# An antibody Fv against a toxin from Oricola sp.

The surface this antibody Fv covers on its target, a toxin from Oricola sp., spans helices, strands and loops. Aromatic and aliphatic side chains lie there among polar and charged ones.

Target sequence: MAKYQFSKLAERDLEDIADYTVMNFGVFKTREYKALLIQSAKTAANFPSIGRPYTTEHGRIFQRFNVGRHVLFYQPTEQGIFIVRVLHLMMDFDQYLD

Starting Fv: VH: QVQLQQSGAELVRPGTSVKISCKASGYFANYYFIGWVKQRPGHGLEWIGDILLILDMTNYNEKFKGKATLTADTSSSTAYMQLSSLTSEDSAVYFCATGSALTGYWGQGTTLTVSS VL: DIQMTQSSSSFSVSLGDRTTITCKASEDINKYLAWFQQKPGNAPRLLISGASRLQTGVPSRFSGSGSGKDYTLSITSLQTEDVATYYCQQYLSFKPTFGGGTKLEIK

Structure prediction before any mutation:
């Protein structure tokens, strides 16, 4: 079983997404959407090539996987993946990845 | 890449209903919000609502509640929009788009003509 | 709802010239602003997101700027294929809204 781990910043990203989603969709839909984001991380851990490469202006390389209105940014590890950030798909990603 | 294919043009009578489809293809197409946009000449673009296919999670513009109903079939990765109680004001081109148009993947448009 | 206003409905501009299209939001949208190009008979095409982030495959003669309520799309060295209607869109809220569009013509 491939491993996946969220960074401290990515955990906060998930909390912020949940807070915003509750205001617009209520608690039940928020739980479903958060579960989808977590399940998508599991999927990426088992199939790390599912993401598309993303290179920042400063040359850092990540994989990105779009889910809903958000993007999982991750890097492969020996045993799976490390999720660096979970950002809204229209954010200026480099400000949050460099 | 996501590709969106919409159903063909419709010519219908006032007072009827119509259902327009938007089939998404590509890896993990069910993970996308599919949004719907109305365009009439002289009225620009109006967002109707969107649906996240895998969760059947919907969000509507209040203006279109009661007019539009969004549904999805996850097994075929297809979003549907039903427009009810049609009037000439509903004659327009209707587009579907990923992420409520935020990712830049749009369907080709479906022309609806409501005519007696 | 957040209203998006494009004050000019149309421009006539010469080939090779620079032009700007403006868009004003009714409240601060914190650069959650997209620009679209639409040619007759086609779906809109995303050019710019985040007020200034140029999308892949969009020519570098397009640029975006702005913050708060006020945003601009600039086209340098105008080409014939740039004849289109340009829409701004805010996506700060779950209810995205579009500007009325600005039609760009060659003269």
């Amino acid at each position: 079983m491939a491993k996946y781990q969220f960074s401290k910043l990515a955990e906060r990203d998930l909390e912020d997404i949940a807070d915003y989603t509750v205001m617009n969709f209520g608690v039940f839909k928020t739980r479903e959407y958060k579960a989808l984001l977590i399940q998508s991380a599991k999927t990426a851990a088992n199939f790390p090539s599912i993401g598309r490469p993303y290179t920042t202006e400063h040359g850092r390389i990540f994989q990105r996987f779009n889910v809903g209105r958000h993007v999982l940014f991750y890097q492969p590890t020996e045993q799976g993946i490390f999720i660096v950030r979970v950002l809204h798909l229209m954010m200026d990603f480099d400000q949050y990845l460099d | 890449q996501v590709q969106l294919q919409q159903s063909g043009a419709e010519l219908v009578r006032p007072g009827t209903s119509v259902k327009i489809s938007c089939k998404a293809s590509g890896y993990f197409a069910n993970y996308y919000f599919i949004g719907w946009v109305k365009q009439r000449p002289g009225h620009g673009l109006e967002w109707i609502g969107d649906i996240l296919l895998i969760l059947d999670m919907t969000n509507y513009n209040e203006k279109f509640k009661g007019k539009a109903t969004l549904t999805a079939d996850t097994s075929s990765s297809t979003a549907y929009m039903q427009l009810s109680s049609l009037t000439s004001e509903d004659s327009a081109v209707y587009f579907c788009a990923t992420g409520s148009a935020l990712t830049g993947y749009w369907g080709q448009g479906t022309t609806l003509t409501v005519s007696s | 709802d957040i209203q998006m206003t494009q004050s000019s409905s149309s421009f006539s501009v010469s080939l090779g010239d620079r032009t700007t299209i403006t868009c004003k939001a009714s409240e601060d949208i914190n650069k959650y602003l997209a620009w679209f190009q639409q040619k007759p008979g086609n779906a809109p095409r995303l050019l710019i997101s985040g007020a200034s982030r140029l999308q892949t495959g969009v020519p570098s003669r397009f640029s975006g700027s702005g913050s708060g309520k006020d945003y601009t799309l600039s086209i340098t060295s105008l080409q014939t294929e740039d004849v289109a209607t340009y829409y701004c869109q805010q996506y700060l809220s779950f209810k995205p809204t579009f500007g009325g569009g600005t039609k760009l013509e060659i003269k």

Nothing here is measured: all structures and effects on binding are computed. Numbering runs sequentially along each chain, without an antibody scheme. Each mutant is compared with the working design, the best so far, and its changes are kept only if they improve on it.

## 1. Light-chain F94I

For light-chain F94I, the prediction is far worse binding. This CDR-L3 phenylalanine rests against target Y20, N24, F25 and R69, and with isoleucine no reliable complex emerges. A smaller, branched side chain probably cannot replace the ring's broad face.

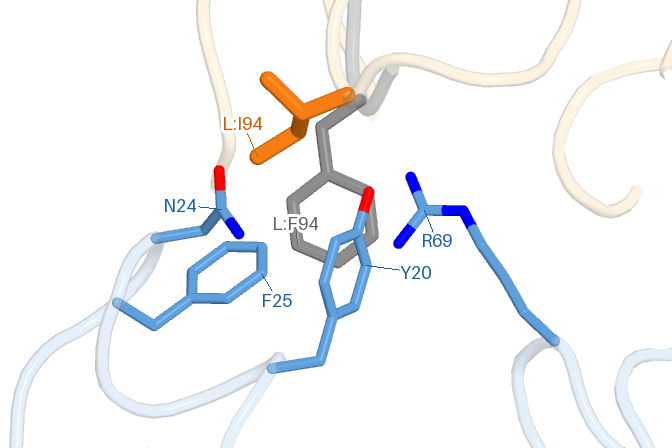
Light-chain F94I laid onto the earlier pose, with the old side chain gray, the new one orange, and target Y20, N24, F25 and R69 blue. Throughout, dashed lines are the polar contacts of just the one model drawn; a bond that most other predictions lack is treated as absent in the text.

## 2. Light-chain Y32I/S49Q

The binder with light-chain Y32I/S49Q is predicted to roughly match the working design. CDR-L1 position 32 trades a glancing touch on target M91 for packing against M90. Framework position 49 leaves M90 and hydrogen-bonds to the target L89 backbone, while light-chain R53 gains a hydrogen bond to target Y54. The rearrangement brings no evident advantage.

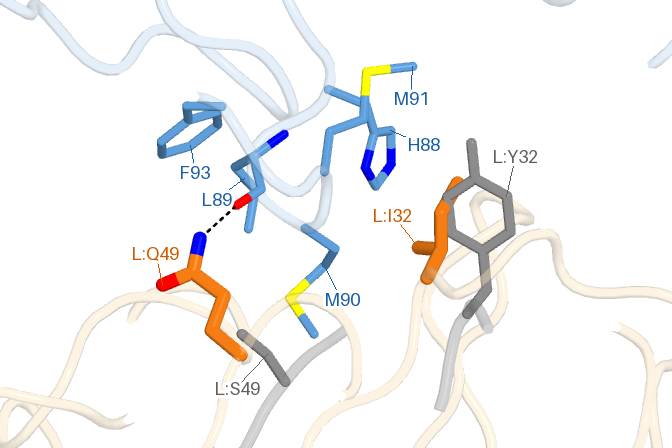
Light-chain Y32I/S49Q beside target H88, L89, M90, M91 and F93.

## 3. Heavy-chain F28L/Y31W

Computed against the working design, heavy-chain F28L/Y31W is strongly negative for binding. In CDR-H1, F28 lies against target I50 and F65, while Y31 meets target L36 and V67 and forms a backbone hydrogen bond with G68. The mutant's placement is uncertain, and neither change can be blamed alone.

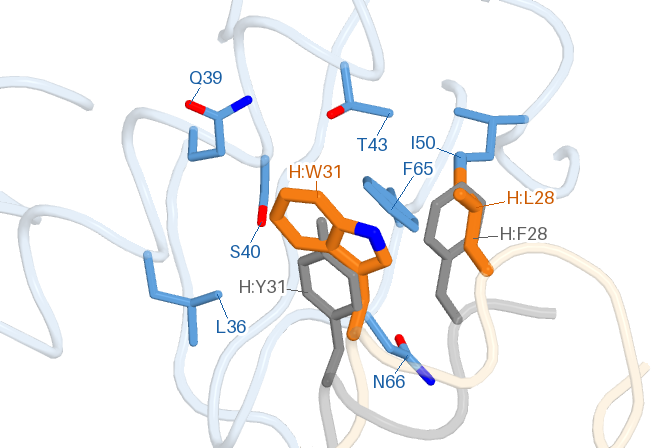
Heavy-chain F28L/Y31W near target L36, T43, I50 and F65.

## 4. Heavy-chain Y32F/N59Q

Relative to the working design, heavy-chain Y32F/N59Q gives about equivalent predicted binding. Without its hydroxyl, CDR-H1 residue 32 loses steady contact with target N66, while glutamine at CDR-H2 position 59 still meets target F25. The N66 contact may therefore contribute little.

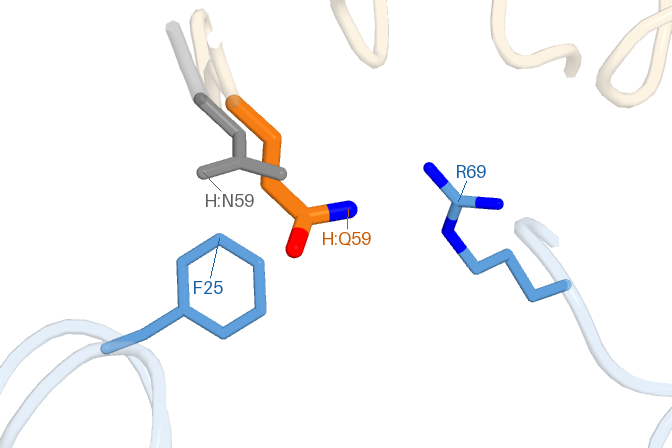
Heavy-chain N59Q with target F25 and R69.

## 5. Heavy-chain Y31H and light-chain F94T

For heavy-chain Y31H with light-chain F94T, the modelled result is far worse. The original rings cover separate target patches, the tyrosine L36 and V67, the phenylalanine Y20, N24, F25 and R69. Smaller, more polar replacements yield no convincing complex, plausibly through lost packing, though their effects cannot be separated.

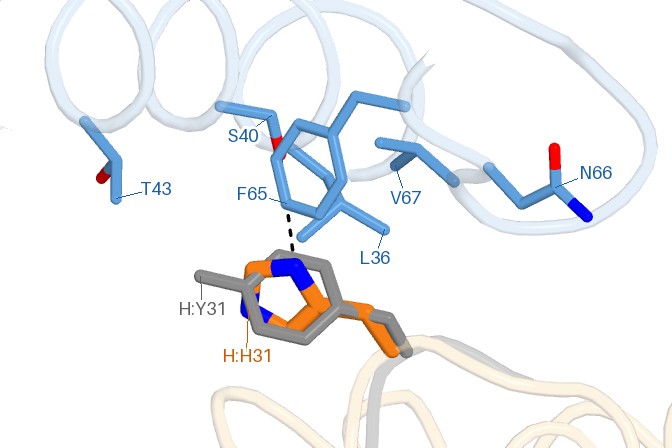
Heavy-chain Y31H near target L36, F65, N66 and V67.

## 6. Heavy-chain D50E

The binder with heavy-chain D50E is expected to bind about as well as the working design. Either acid at this CDR-H2 position forms a salt bridge with target R69, suggesting that charge matters more than length. Light-chain Y91 loses its contact with target H88 at no apparent net cost.

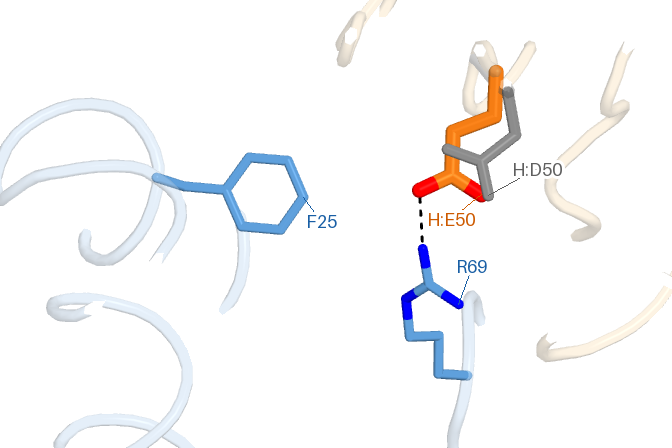
Heavy-chain D50E with target F25 and R69.

## 7. Heavy-chain T58P

Computed against the working design, heavy-chain T58P is negative for binding. The threonine only grazes target F25, so direct contacts hardly explain why the mutant lacks a dependable pose. Proline may distort the CDR-H2 backbone.

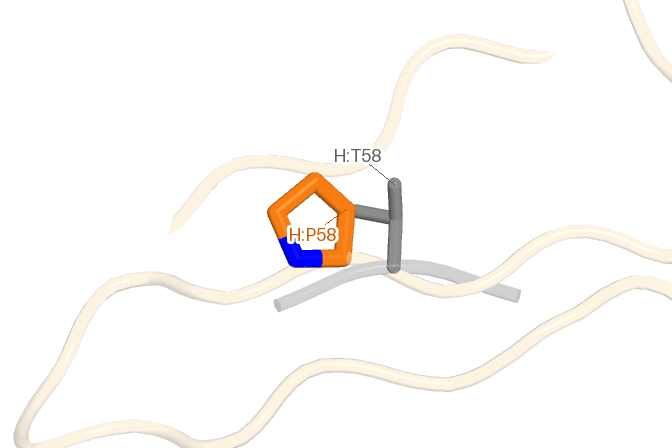
Heavy-chain T58P, with no target residue near enough to draw.

## 8. Heavy-chain L55N

Relative to the working design, heavy-chain L55N makes a far poorer predicted binder. The CDR-H2 leucine sits against helical target residues E32 and L36, whereas the mutant cannot be placed reliably. Asparagine is similar in size but polar, and burying its amide here is probably costly.

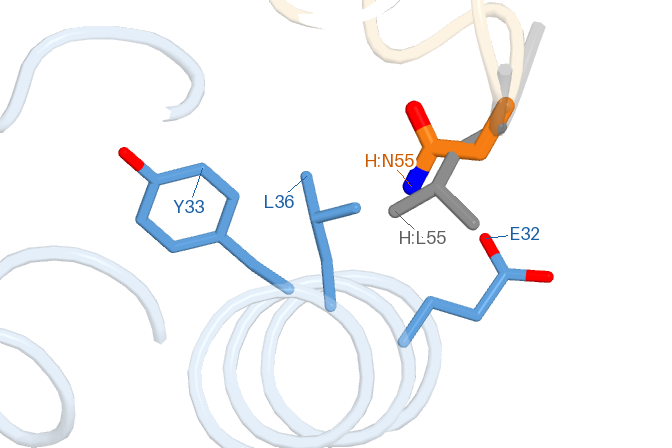
Heavy-chain L55N beside target E32, Y33 and L36.

## 9. Heavy-chain M57L/T58Y

For heavy-chain M57L/T58Y, the prediction is worse binding. In CDR-H2, M57 reaches across target F25, K29 and Y33, while T58 merely brushes F25. The mutant's binding geometry is unresolved. Leucine's branching, tyrosine's bulk or both could be responsible.

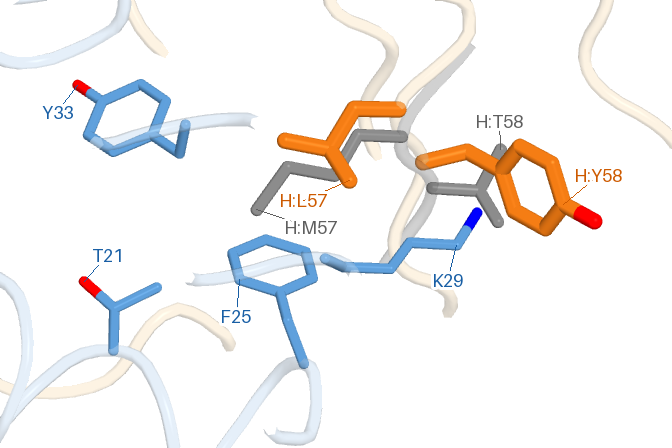
Heavy-chain M57L/T58Y near target T21, F25, K29 and Y33.

## 10. Heavy-chain Y27N/L55F

The binder with heavy-chain Y27N/L55F is predicted to fall far short of the working design. Heavy-chain Y27 has no persistent target contact, while L55 leans on target E32 and L36. No trustworthy pose remains: phenylalanine may crowd the helix, or losing the tyrosine may unsettle CDR-H1.

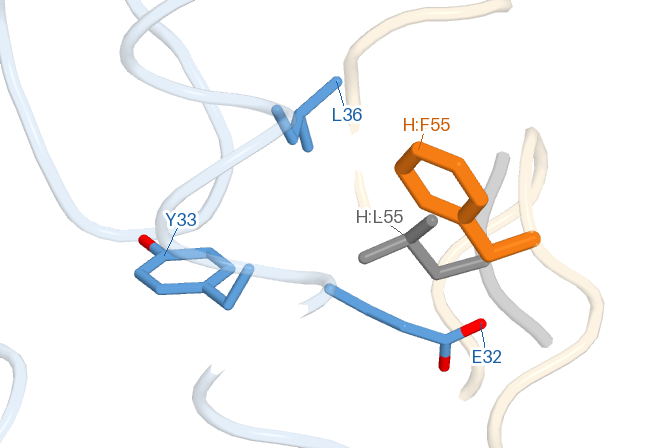
Heavy-chain L55F laid onto the earlier pose, with target E32, Y33 and L36.

## 11. Light-chain F94V

Computed against the working design, light-chain F94V is strongly negative for binding. The ring that meets target Y20, N24, F25 and R69 is gone, and the complex becomes uncertain. As with isoleucine, hydrophobic character alone appears insufficient.

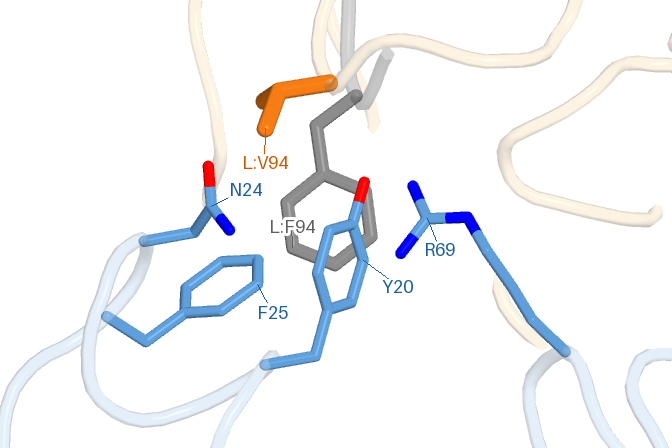
Light-chain F94V laid onto the earlier pose, with target Y20, N24, F25 and R69.

## 12. Light-chain Y91A

Relative to the working design, light-chain Y91A makes a better predicted binder and is carried forward. The CDR-L3 tyrosine contacts target H88 and M90 and hydrogen-bonds to the M90 backbone; alanine keeps only the M90 packing. Light-chain Y32 now meets M90 as light-chain S49 releases it, and light-chain R53 hydrogen-bonds to the target L89 backbone and rests on target F93. Removing bulk seemingly lets neighboring residues settle around this target loop.

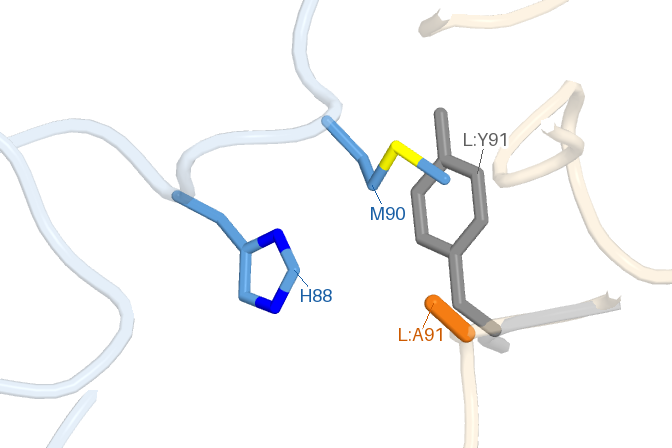
Light-chain Y91A with target H88 and M90.

## 13. Light-chain F94Q

For light-chain F94Q, the modelled result is far worse. In the working design, phenylalanine now touches target T21 as well as Y20, N24, F25 and R69. Glutamine gives no credible pose, suggesting that a flexible polar chain cannot substitute for the ring either.

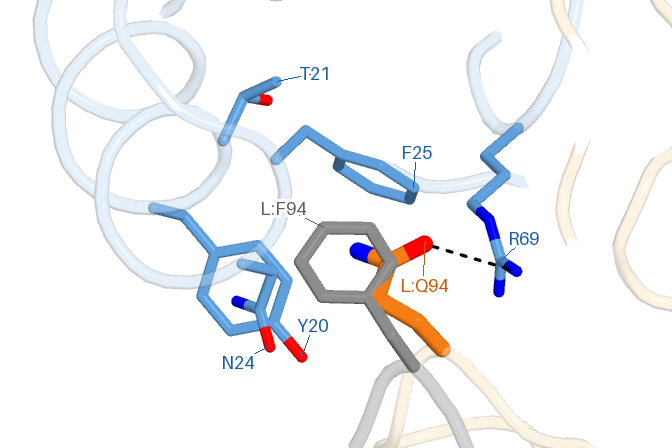
Light-chain F94Q among target Y20, T21, N24, F25 and R69.

## 14. Light-chain G50E/A91G

The binder with light-chain G50E/A91G is expected to greatly underperform the working design. CDR-L2 G50 skims target M90 and CDR-L3 A91 packs against it, but the mutant has no well-defined placement. Glutamate may crowd the methionine with a charged group, or glycine may remove useful packing and loosen CDR-L3.

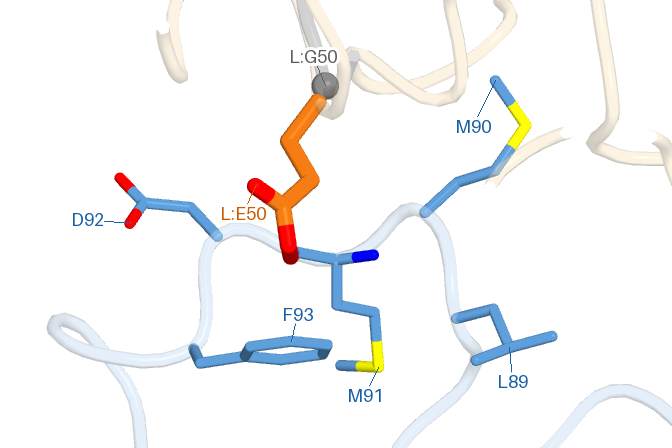
Light-chain G50E beside target L89, M90, M91, D92 and F93.

## 15. Heavy-chain L55P

Computed against the working design, heavy-chain L55P is strongly negative for binding. Here the leucine contacts target E32, Y33 and L36, and its backbone hydrogen-bonds to K29. Proline leaves the pose in doubt, probably because it both shortens the side chain's reach and constrains the backbone.

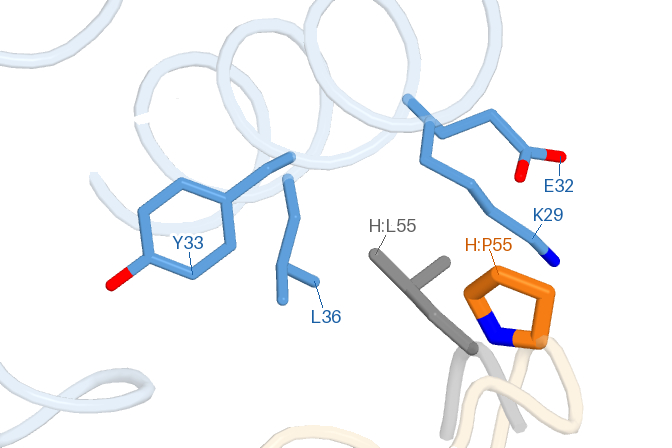
Heavy-chain L55P laid onto the earlier pose, with target K29, E32, Y33 and L36.

## 16. Heavy-chain F28M/S100E

Relative to the working design, heavy-chain F28M/S100E improves predicted binding, and both changes are kept. Methionine retains the phenylalanine's contacts with target I50 and F65 but loses T43. CDR-H3 position 100 shifts from a faint touch on target R69 to one on L89. These contacts do not explain the gain, and neither change is tested alone.

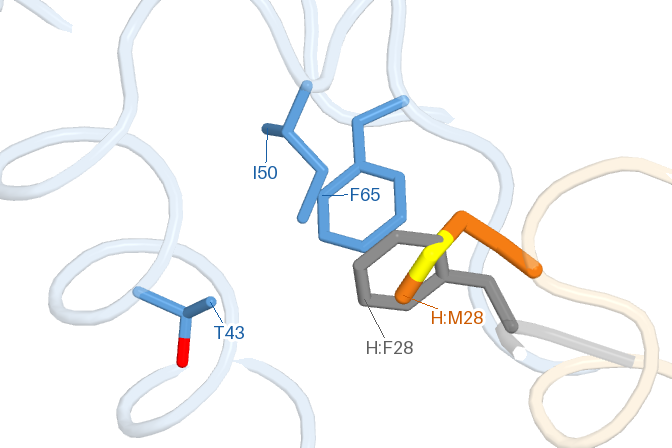
Heavy-chain F28M with target T43, I50 and F65.

## 17. Light-chain F94W

For light-chain F94W, the prediction is better binding, and the change joins the working design. Tryptophan preserves the packing against target Y20, T21, N24, F25 and R69, along with the hydrogen bond from its own backbone to R69. It also reaches target Y33 and H70, and its backbone gains a hydrogen bond to Y20. The larger indole appears to fill a site that isoleucine, valine and glutamine cover poorly.

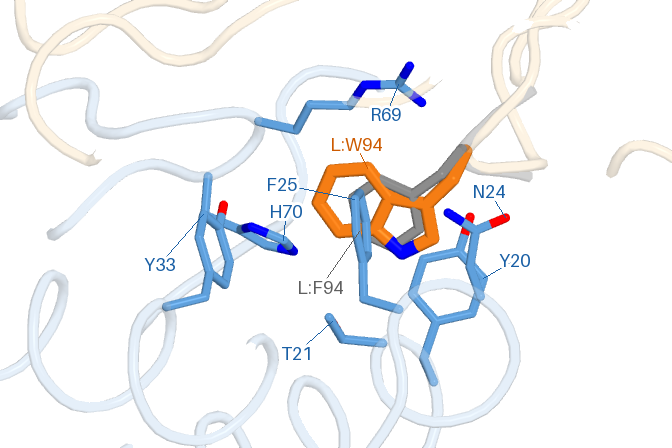
Light-chain F94W among target Y20, T21, N24, F25, Y33, R69 and H70.

## 18. Heavy-chain L52A/M57I

The binder with heavy-chain L52A/M57I is predicted to fall far below the working design. In CDR-H2, position 52 leaves target Y33 and only grazes L36, while position 57 moves from target F25 and Y33 to E32. Heavy-chain Y31 gives up target V67 and the G68 backbone bond, instead packing against and hydrogen-bonding to T43. Heavy-chain F33 exchanges target R69 for Y33. Together, the changes seem to shift the heavy chain out of register.

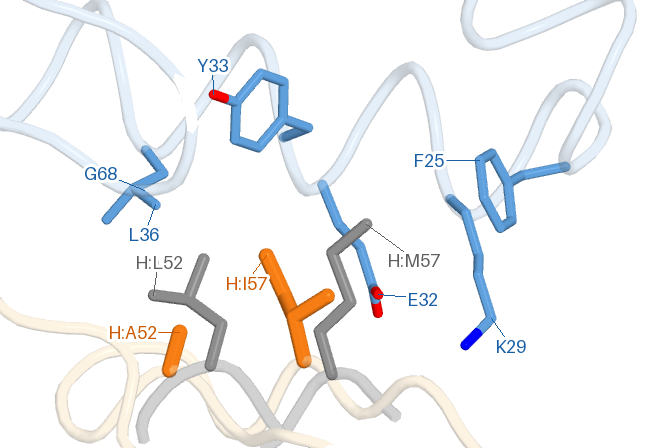
Heavy-chain L52A/M57I near target F25, E32, Y33, L36 and G68.

## The final design and what the target favors

The best design combines heavy-chain F28M/S100E with light-chain Y91A/F94W. It is predicted to bind far better than the starting Fv, and its interface is modelled with confidence.

Final Fv: VH: QVQLQQSGAELVRPGTSVKISCKASGYMANYYFIGWVKQRPGHGLEWIGDILLILDMTNYNEKFKGKATLTADTSSSTAYMQLSSLTSEDSAVYFCATGEALTGYWGQGTTLTVSS VL: DIQMTQSSSSFSVSLGDRTTITCKASEDINKYLAWFQQKPGNAPRLLISGASRLQTGVPSRFSGSGSGKDYTLSITSLQTEDVATYYCQQALSWKPTFGGGTKLEIK

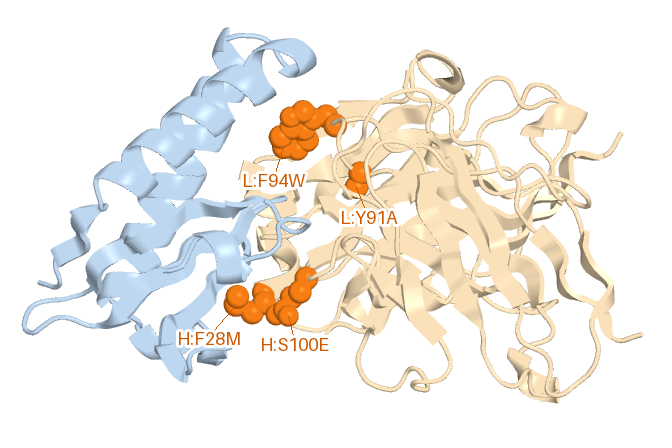
The whole final complex, with the target pale blue, the binder pale orange and side chains that differ from the start as orange spheres.

The predictions favor a large aromatic residue at light-chain position 94, best of all tryptophan, against the target patch around Y20, F25 and R69. Beside target M90 they favor alanine over tyrosine at light-chain position 91, with light-chain Y32 and R53 engaging the same loop.

On the heavy chain, they favor keeping the nonpolar L52, L55 and M57 against the helical surface around target F25, Y33 and L36. Either acid at heavy-chain position 50 pairs with target R69. Heavy-chain Y31 supplies packing and a backbone bond to target G68, though it is never varied alone, and heavy-chain M28 and E100 are supported only as a pair.

The predictions disfavor smaller, nonaromatic residues at light-chain position 94, asparagine at heavy-chain position 55, and proline at heavy-chain positions 55 or 58. They also argue against the paired changes heavy-chain L52A/M57I and light-chain G50E/A91G. Overall, this surface appears to reward side chains fitted in size and shape to each patch more consistently than it rewards added hydrogen bonds.